The target is the transcription regulator PadR N-terminal domain-containing protein.

Target sequence: MKIENTKAQMRKGVLEYCILSILRDEDAYVAEILDTLKDAKLLVVEGTIYPLLTRLKNAGLLSYRWEESTSGPPRKYYGLTETGKLFLKELSSTWDDLHNAVTKVTTKKTKQDE

Starting nanobody, numbered sequentially along the chain: EVQLVESGGGLVQPGGSLTLSCAASGSIFGIILMAWYRQAPGKKRELVAGIFSSGNIEYMDSVKGRFTISRDNAKNSVYLQMNSLRAEDTAVYYCAAIRYKDFRIRAYWGQGTLVTVSS

The predicted pose of the binder on its target:
Amino acid sequence: MKIENTKAQMRKGVLEYCILSILRDEDAYVAEILDTLKDAKLLVVEGTIYPLLTRLKNAGLLSYRWEESTSGPPRKYYGLTETGKLFLKELSSTWDDLHNAVTKVTTKKTKQDE
Amino acid sequence: EVQLVESGGGLVQPGGSLTLSCAASGSIFGIILMAWYRQAPGKKRELVAGIFSSGNIEYMDSVKGRFTISRDNAKNSVYLQMNSLRAEDTAVYYCAAIRYKDFRIRAYWGQGTLVTVSS
């Protein structure tokens, strides 16, 4: 298995949480969501992002509106619903716990040398 | 998969009361949210009330004080007690369960139950 396949498999487990987190602070167009993920080195193909957005919208966690564009066709402008904000809060606690546990186990401190 | 079975809809006069029930079965491990949504003709589906596995509860503003969501974990069921019903509460009410398992969010929807508030 190539290292890029391993990275892709690890990323799949977090993408929905990342999308919700991006939209927590500001509504966004799909291109802005993709740019944020790319800047964070999370490789996302377009065929992956649209099914994820549709699934989250159908779960009632996101909504969108069409926004007119002077330079092209109208774009979908996504945001969290109130349910989505509460759901993200519940999920964030779980992810914080996981992050702390993994960091504690995988990060050696120099205290043992003391 | 999660199966959701709703009941309790019907015709009621303004000021009346109804209790909606939703029973969940199947692969129910990992359900984070059980909720009631409603959709009136020509309108978007909207959250009415939700109860999270943590016990946190959310209501839409127009139903606060009139509707109460509750949960019976032994029966894997949620209930919506609707009091002081108004004509604008007329809608199809849907039960929803949102599950987080194996890092995937999945939503399951019931068939809907019609509530009509009319003289």

Every structure and binding outcome described here comes from computational prediction, not from measurement.

## Variant 1: S54->K/Y100->W

The S54->K/Y100->W variant is predicted to be about as good a binder as the starting design. In CDR2, K54 keeps a hydrogen bond to target E90, through backbone, and adds one to S93. In CDR3, W100 gives up the tyrosine's hydrogen bond to target W95 and lies against L91, T94 and W95. The new contacts bring no net gain, and neither edit is kept.

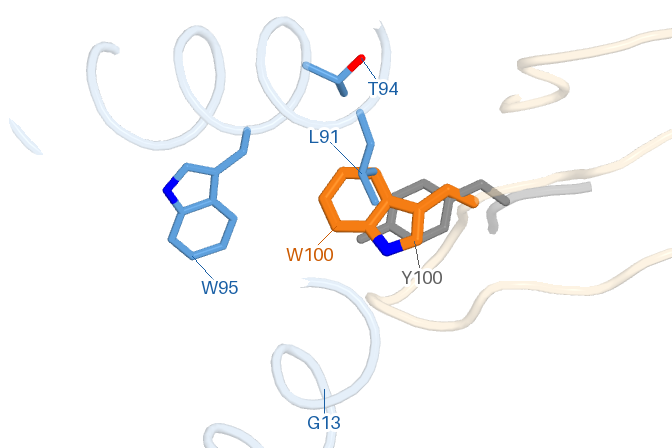
Y100->W beside target L91, T94 and W95, with the old side chain gray, the new one orange and target residues blue. In every panel, a dashed line is a polar contact in that particular model; the text goes by what most predictions agree on, which may be fewer bonds.

## Variant 2: N56->E

With N56->E, the predicted complex is tighter than with the starting design. Binder N56 hydrogen-bonds to target E90, whereas E56 forms a salt bridge with neighboring K89. That attraction apparently outweighs the cost of a negative charge near target E90. This becomes the best design so far.

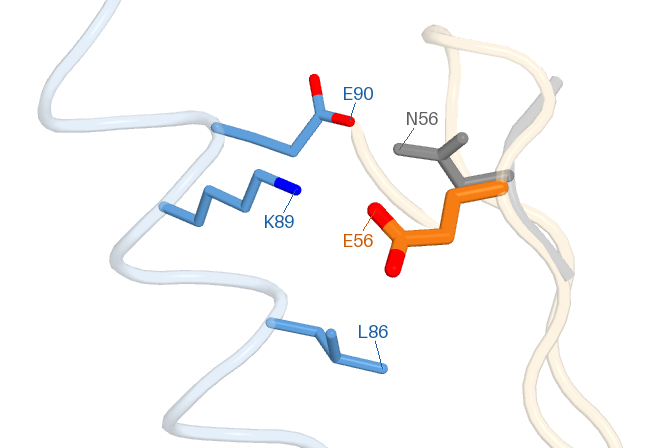
N56->E with target L86, K89 and E90.

## Variant 3: I98->Y

The I98->Y variant is expected to bind far less avidly than the best design so far. In CDR3, I98 rests against target A59 and F87. Tyrosine also reaches target L61 and T83 and hydrogen-bonds to the A59 backbone, but binder I32 loses target E90 and binder E58 loses target T83. The larger ring may push its neighbors out of place, so I98 stays.

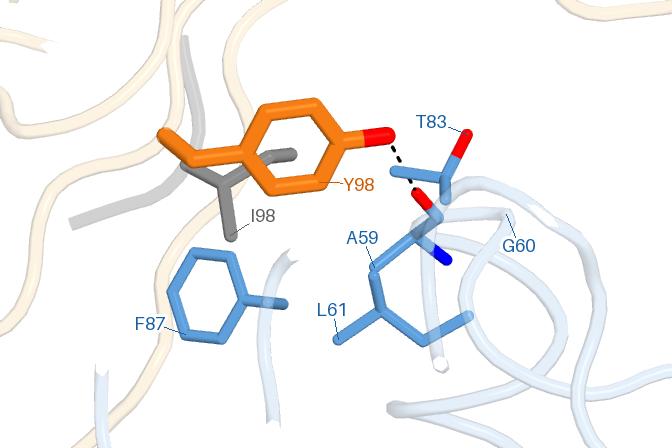
I98->Y among target A59, L61, T83 and F87.

## Variant 4: R104->D/I105->F

Think of R104->D/I105->F as a large downgrade to predicted binding. Beforehand, binder R104 only grazes target E16, while I105 makes a backbone hydrogen bond to it and nestles among target L56, L61 and F87. The variant cannot be placed reliably. A ring may crowd that pocket, or aspartate may repel target E16. Both edits are dropped.

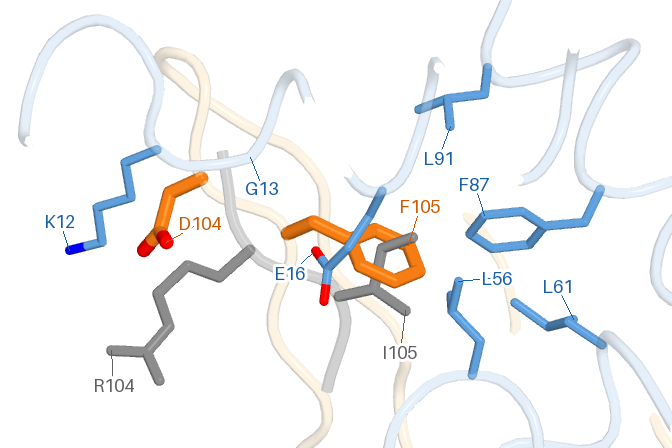
R104->D/I105->F with target K12, E16, L56, L61 and F87.

## Variant 5: E56->W

For E56->W, predicted affinity goes down relative to the best design so far. Tryptophan leans on target L86 but cannot form the salt bridge with K89, and binder E58 loses its hold on target T83. Charge pairing seems worth more here than a broad hydrophobic surface, and E56 stays.

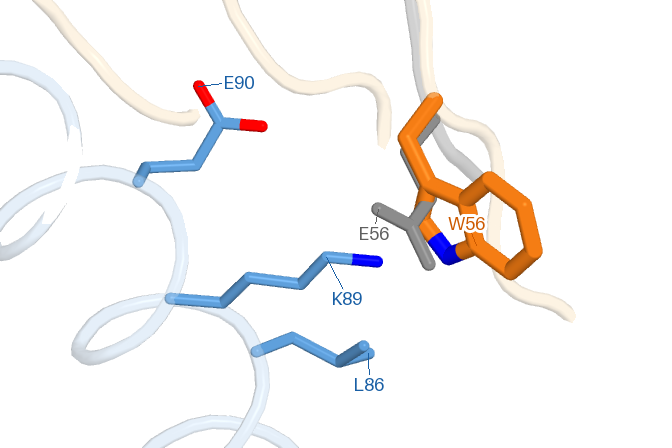
E56->W beside target L86, K89 and E90.

## Variant 6: I105->W/R106->Q

In the prediction, I105->W/R106->Q looks like a much worse binder than the best design so far. Binder I105 occupies the hydrophobic pocket, while R106 merely brushes target R55. No trustworthy binding position emerges after the edits. Tryptophan's bulk is a plausible cause, though the pair does not isolate it, and neither edit is kept.

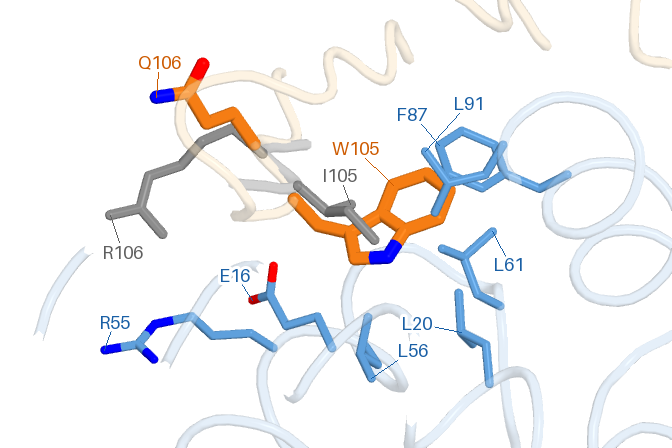
I105->W/R106->Q laid onto the earlier design's pose, with target E16, R55, L56, L61 and F87.

## Variant 7: E58->L/Y100->V

The E58->L/Y100->V variant is predicted to be a better binder than the best design so far. Binder L58 loses the glutamate's hydrogen bond to target T83 but still touches T83 and L86, and adds E82. Removing a negative charge near that acidic residue may help. Binder V100 meets target F87 in place of L91 and W95.

Nearby, binder F103 gains target M10, and binder R104 forms a salt bridge with target E16, suggesting that CDR3 settles differently. Both edits carry forward, and neither can take sole credit.

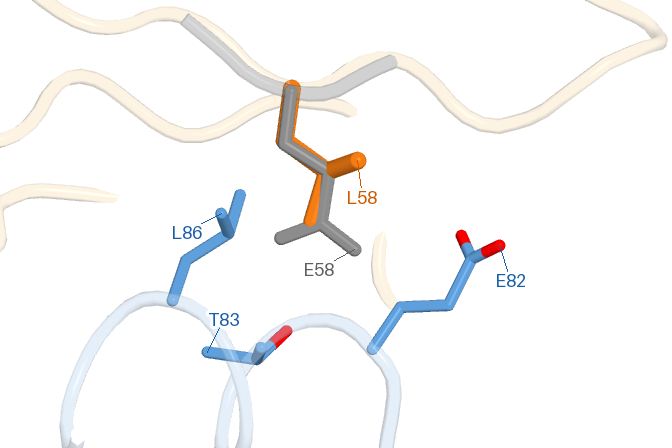
E58->L with target E82, T83 and L86.

## Variant 8: V100->E/F103->M

The modelled complex bearing V100->E/F103->M is about as tight as that of the best design so far. Binder position 100 shifts its contact from target F87 to L91. Binder M103 keeps target G13 and W95, exchanging M10 and L98 for Y17 and L91. Flexible, nonpolar methionine seems able to stand in for the ring, although the edits could offset each other. Neither is adopted.

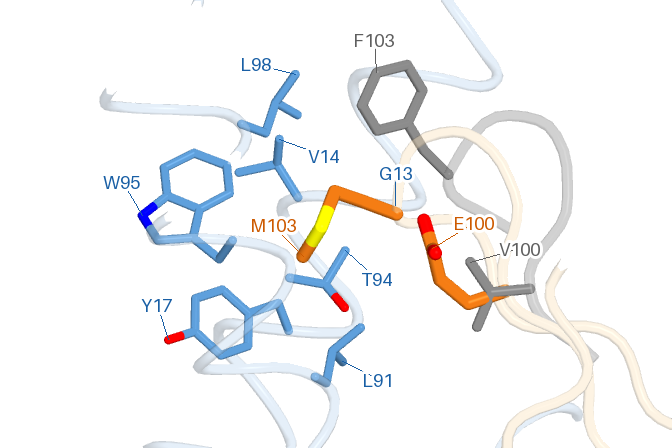
V100->E/F103->M among target G13, Y17, L91, W95 and L98.

## Variant 9: I32->L/S54->P

The I32->L/S54->P variant is expected to bind far less avidly than the best design so far. In CDR1, I32 touches target F87 and E90, but leucine keeps only F87. Binder P54 presses on target E90, which serine scarcely reaches, while binder S53 loses its hydrogen bond to E90. Proline may distort CDR2, or leucine may fit less well. Both edits are discarded.

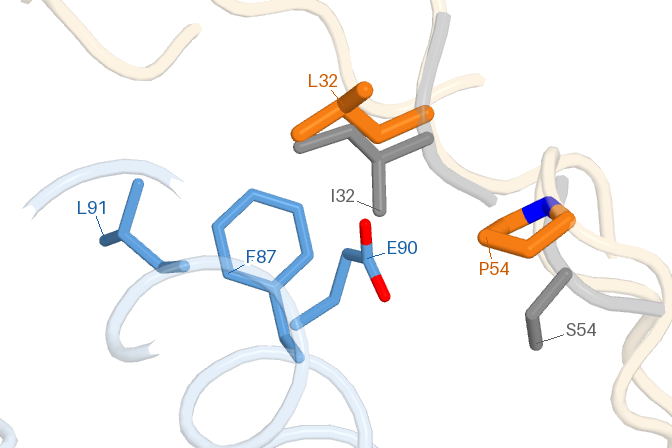
I32->L/S54->P beside target F87, E90 and L91.

## Variant 10: I105->R

Think of I105->R as a large downgrade to computed binding. Binder I105 sits against target L56, L61 and F87, with backbone hydrogen bonds to E16 and R55. With arginine, no dependable pose is found. This single edit shows that the position matters in its own right, probably because a long, charged side chain suits the nonpolar pocket poorly. I105 stays.

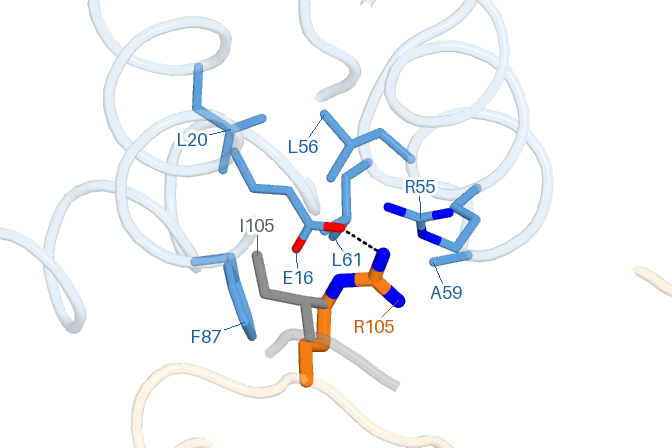
I105->R with target E16, R55, L56, L61 and F87.

## Variant 11: F52->Y

With F52->Y, predicted affinity falls below that of the best design so far. Both rings lie on target L86 and F87, and the added hydroxyl bonds to the backbone of target T83. Elsewhere, however, binder F103 loses target M10, and binder R104 loses its bonds to target Q9 and E16. Accommodating the hydroxyl may shift the binder at CDR3's expense. The edit is dropped.

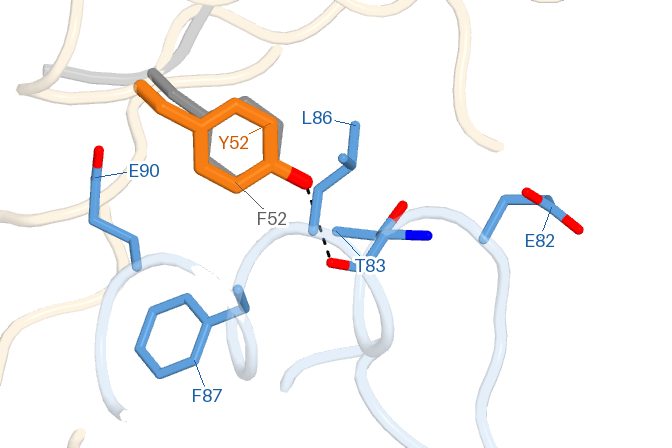
F52->Y beside target T83, L86 and F87.

## Variant 12: F103->E

As modelled, F103->E looks like a far worse binder than the best design so far. The ring contacts target M10, G13, W95 and L98, whereas glutamate retains only W95. The salt bridge from binder R104 to target E16 also disappears. A carboxylate is presumably a poor cover for this hydrophobic patch, and F103 stays.

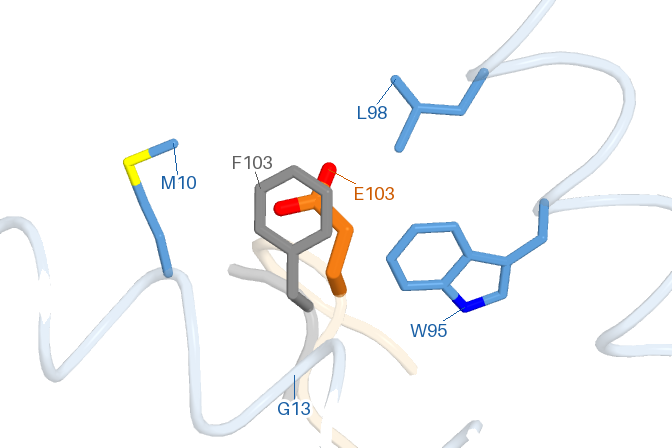
F103->E among target M10, G13, W95 and L98.

## Variant 13: R104->Q/I105->T

The R104->Q/I105->T variant is predicted to be a much worse binder than the best design so far. Binder Q104 loses the arginine's hydrogen bond to target Q9 and salt bridge with E16. Binder T105 hydrogen-bonds to target E16 and still touches F87, but no longer reaches L56 or L61. Lost charge pairing, an underfilled pocket or both could be responsible. Neither edit is kept.

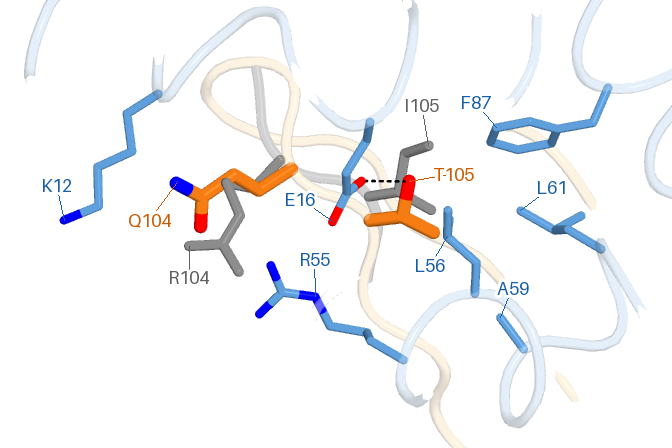
R104->Q/I105->T with target K12, E16, L56, L61 and F87.

## Variant 14: F52->S/R106->Y

With F52->S/R106->Y, the predicted complex is tighter than with the best design so far. Binder S52 gives up the ring's contact with target F87, keeps L86 and hydrogen-bonds to E90. Binder L33 now reaches target T83 and L86, perhaps using the vacated space, and the binder's framework Y37 bonds to T83.

Binder Y106 rests against target R55, replacing a close approach of two positive charges. A few contacts vanish, including that of binder I105 with target L56. Either edit could drive the gain, and both carry forward.

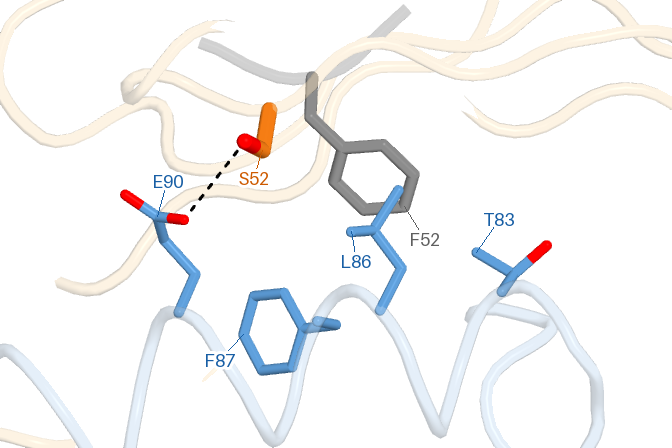
F52->S beside target T83, L86, F87 and E90.

## Variant 15: L58->N/D102->G

The L58->N/D102->G variant is expected to bind less avidly than the best design so far. Binder L58 leans on target E82, whereas N58 bonds to its backbone and touches target L86, which binder E56 loses. Binder position 102 only skims target Q9 and M10 either way. These contacts do not clearly explain the decline, though glycine might loosen CDR3. Both edits are dropped.

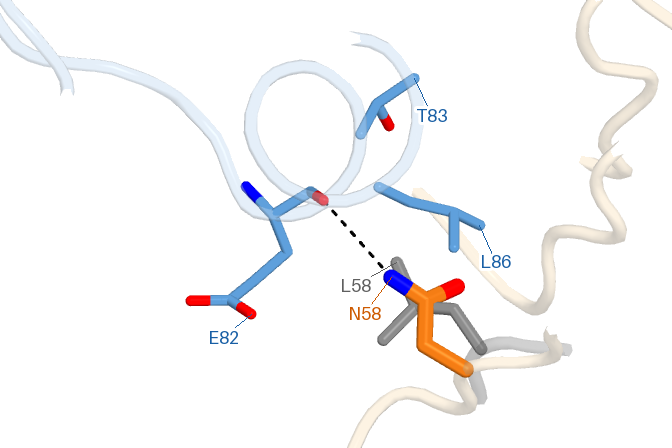
L58->N with target E82, T83 and L86.

## Variant 16: G50->A/R104->K

Think of G50->A/R104->K as a downgrade to predicted binding. Binder G50 has no steady target contact, and alanine hardly reaches target L86. Binder K104 loses the arginine's packing and its bonds to target Q9 and E16, yet stays near the positive charge of target R55. Charge alone may not replace arginine's broad hydrogen-bonding group, although alanine could also contribute. Neither edit is kept.

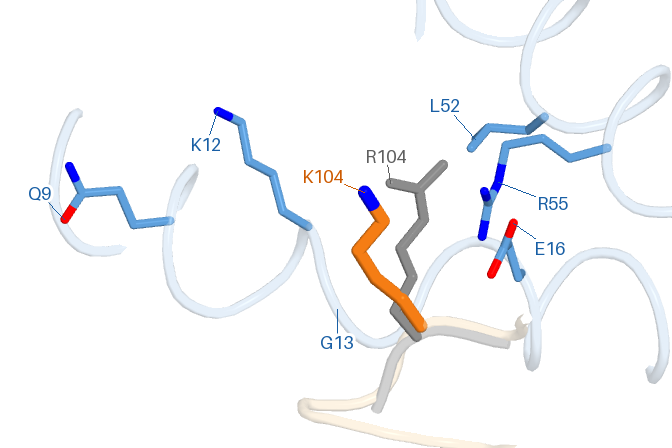
R104->K among target Q9, K12, E16 and R55.

## The resulting design and what the target favors

The overall best is variant 14, which carries F52->S/N56->E/E58->L/Y100->V/R106->Y. It is predicted to bind far better than the starting design, with a confidently modelled interface.

Final sequence: EVQLVESGGGLVQPGGSLTLSCAASGSIFGIILMAWYRQAPGKKRELVAGISSSGEILYMDSVKGRFTISRDNAKNSVYLQMNSLRAEDTAVYYCAAIRVKDFRIYAYWGQGTLVTVSS

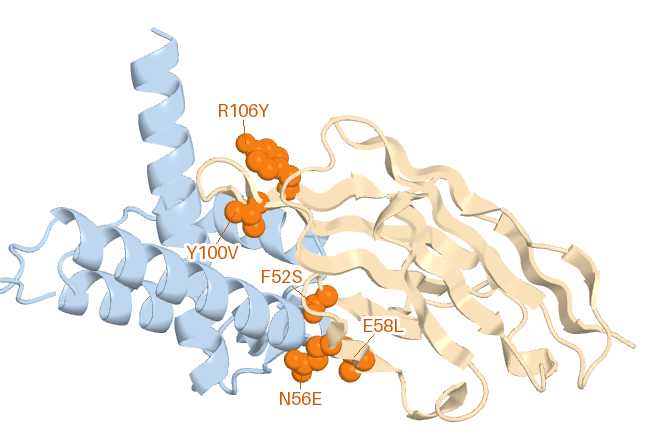
The whole final complex, with the target pale blue, the binder pale orange and side chains that differ from the start as orange spheres.

The predictions favor hydrophobic anchors in CDR3: isoleucines at binder positions 98 and 105 against target L61 and F87, and phenylalanine, or possibly methionine, at 103 against target W95. Binder position 104 does best as arginine, paired with target Q9 and E16, while position 100 appears tolerant.

Around these anchors, the predictions favor binder E56 opposite target K89, and the best design keeps binder I32 and L33 against target F87. A small polar residue at binder position 52, leucine at 58 and tyrosine at 106 also suit the target, though each is supported only by paired edits.

The single edits argue against glutamate at binder position 103, arginine at 105, tyrosine at 52 or 98, and tryptophan at 56. Less directly, the pairs warn against aromatic rings or threonine at 105, replacing R104, and combining leucine at 32 with proline at 54. Added contacts at one position can come with losses elsewhere, so the predictions favor side chains that fit the interface as a whole.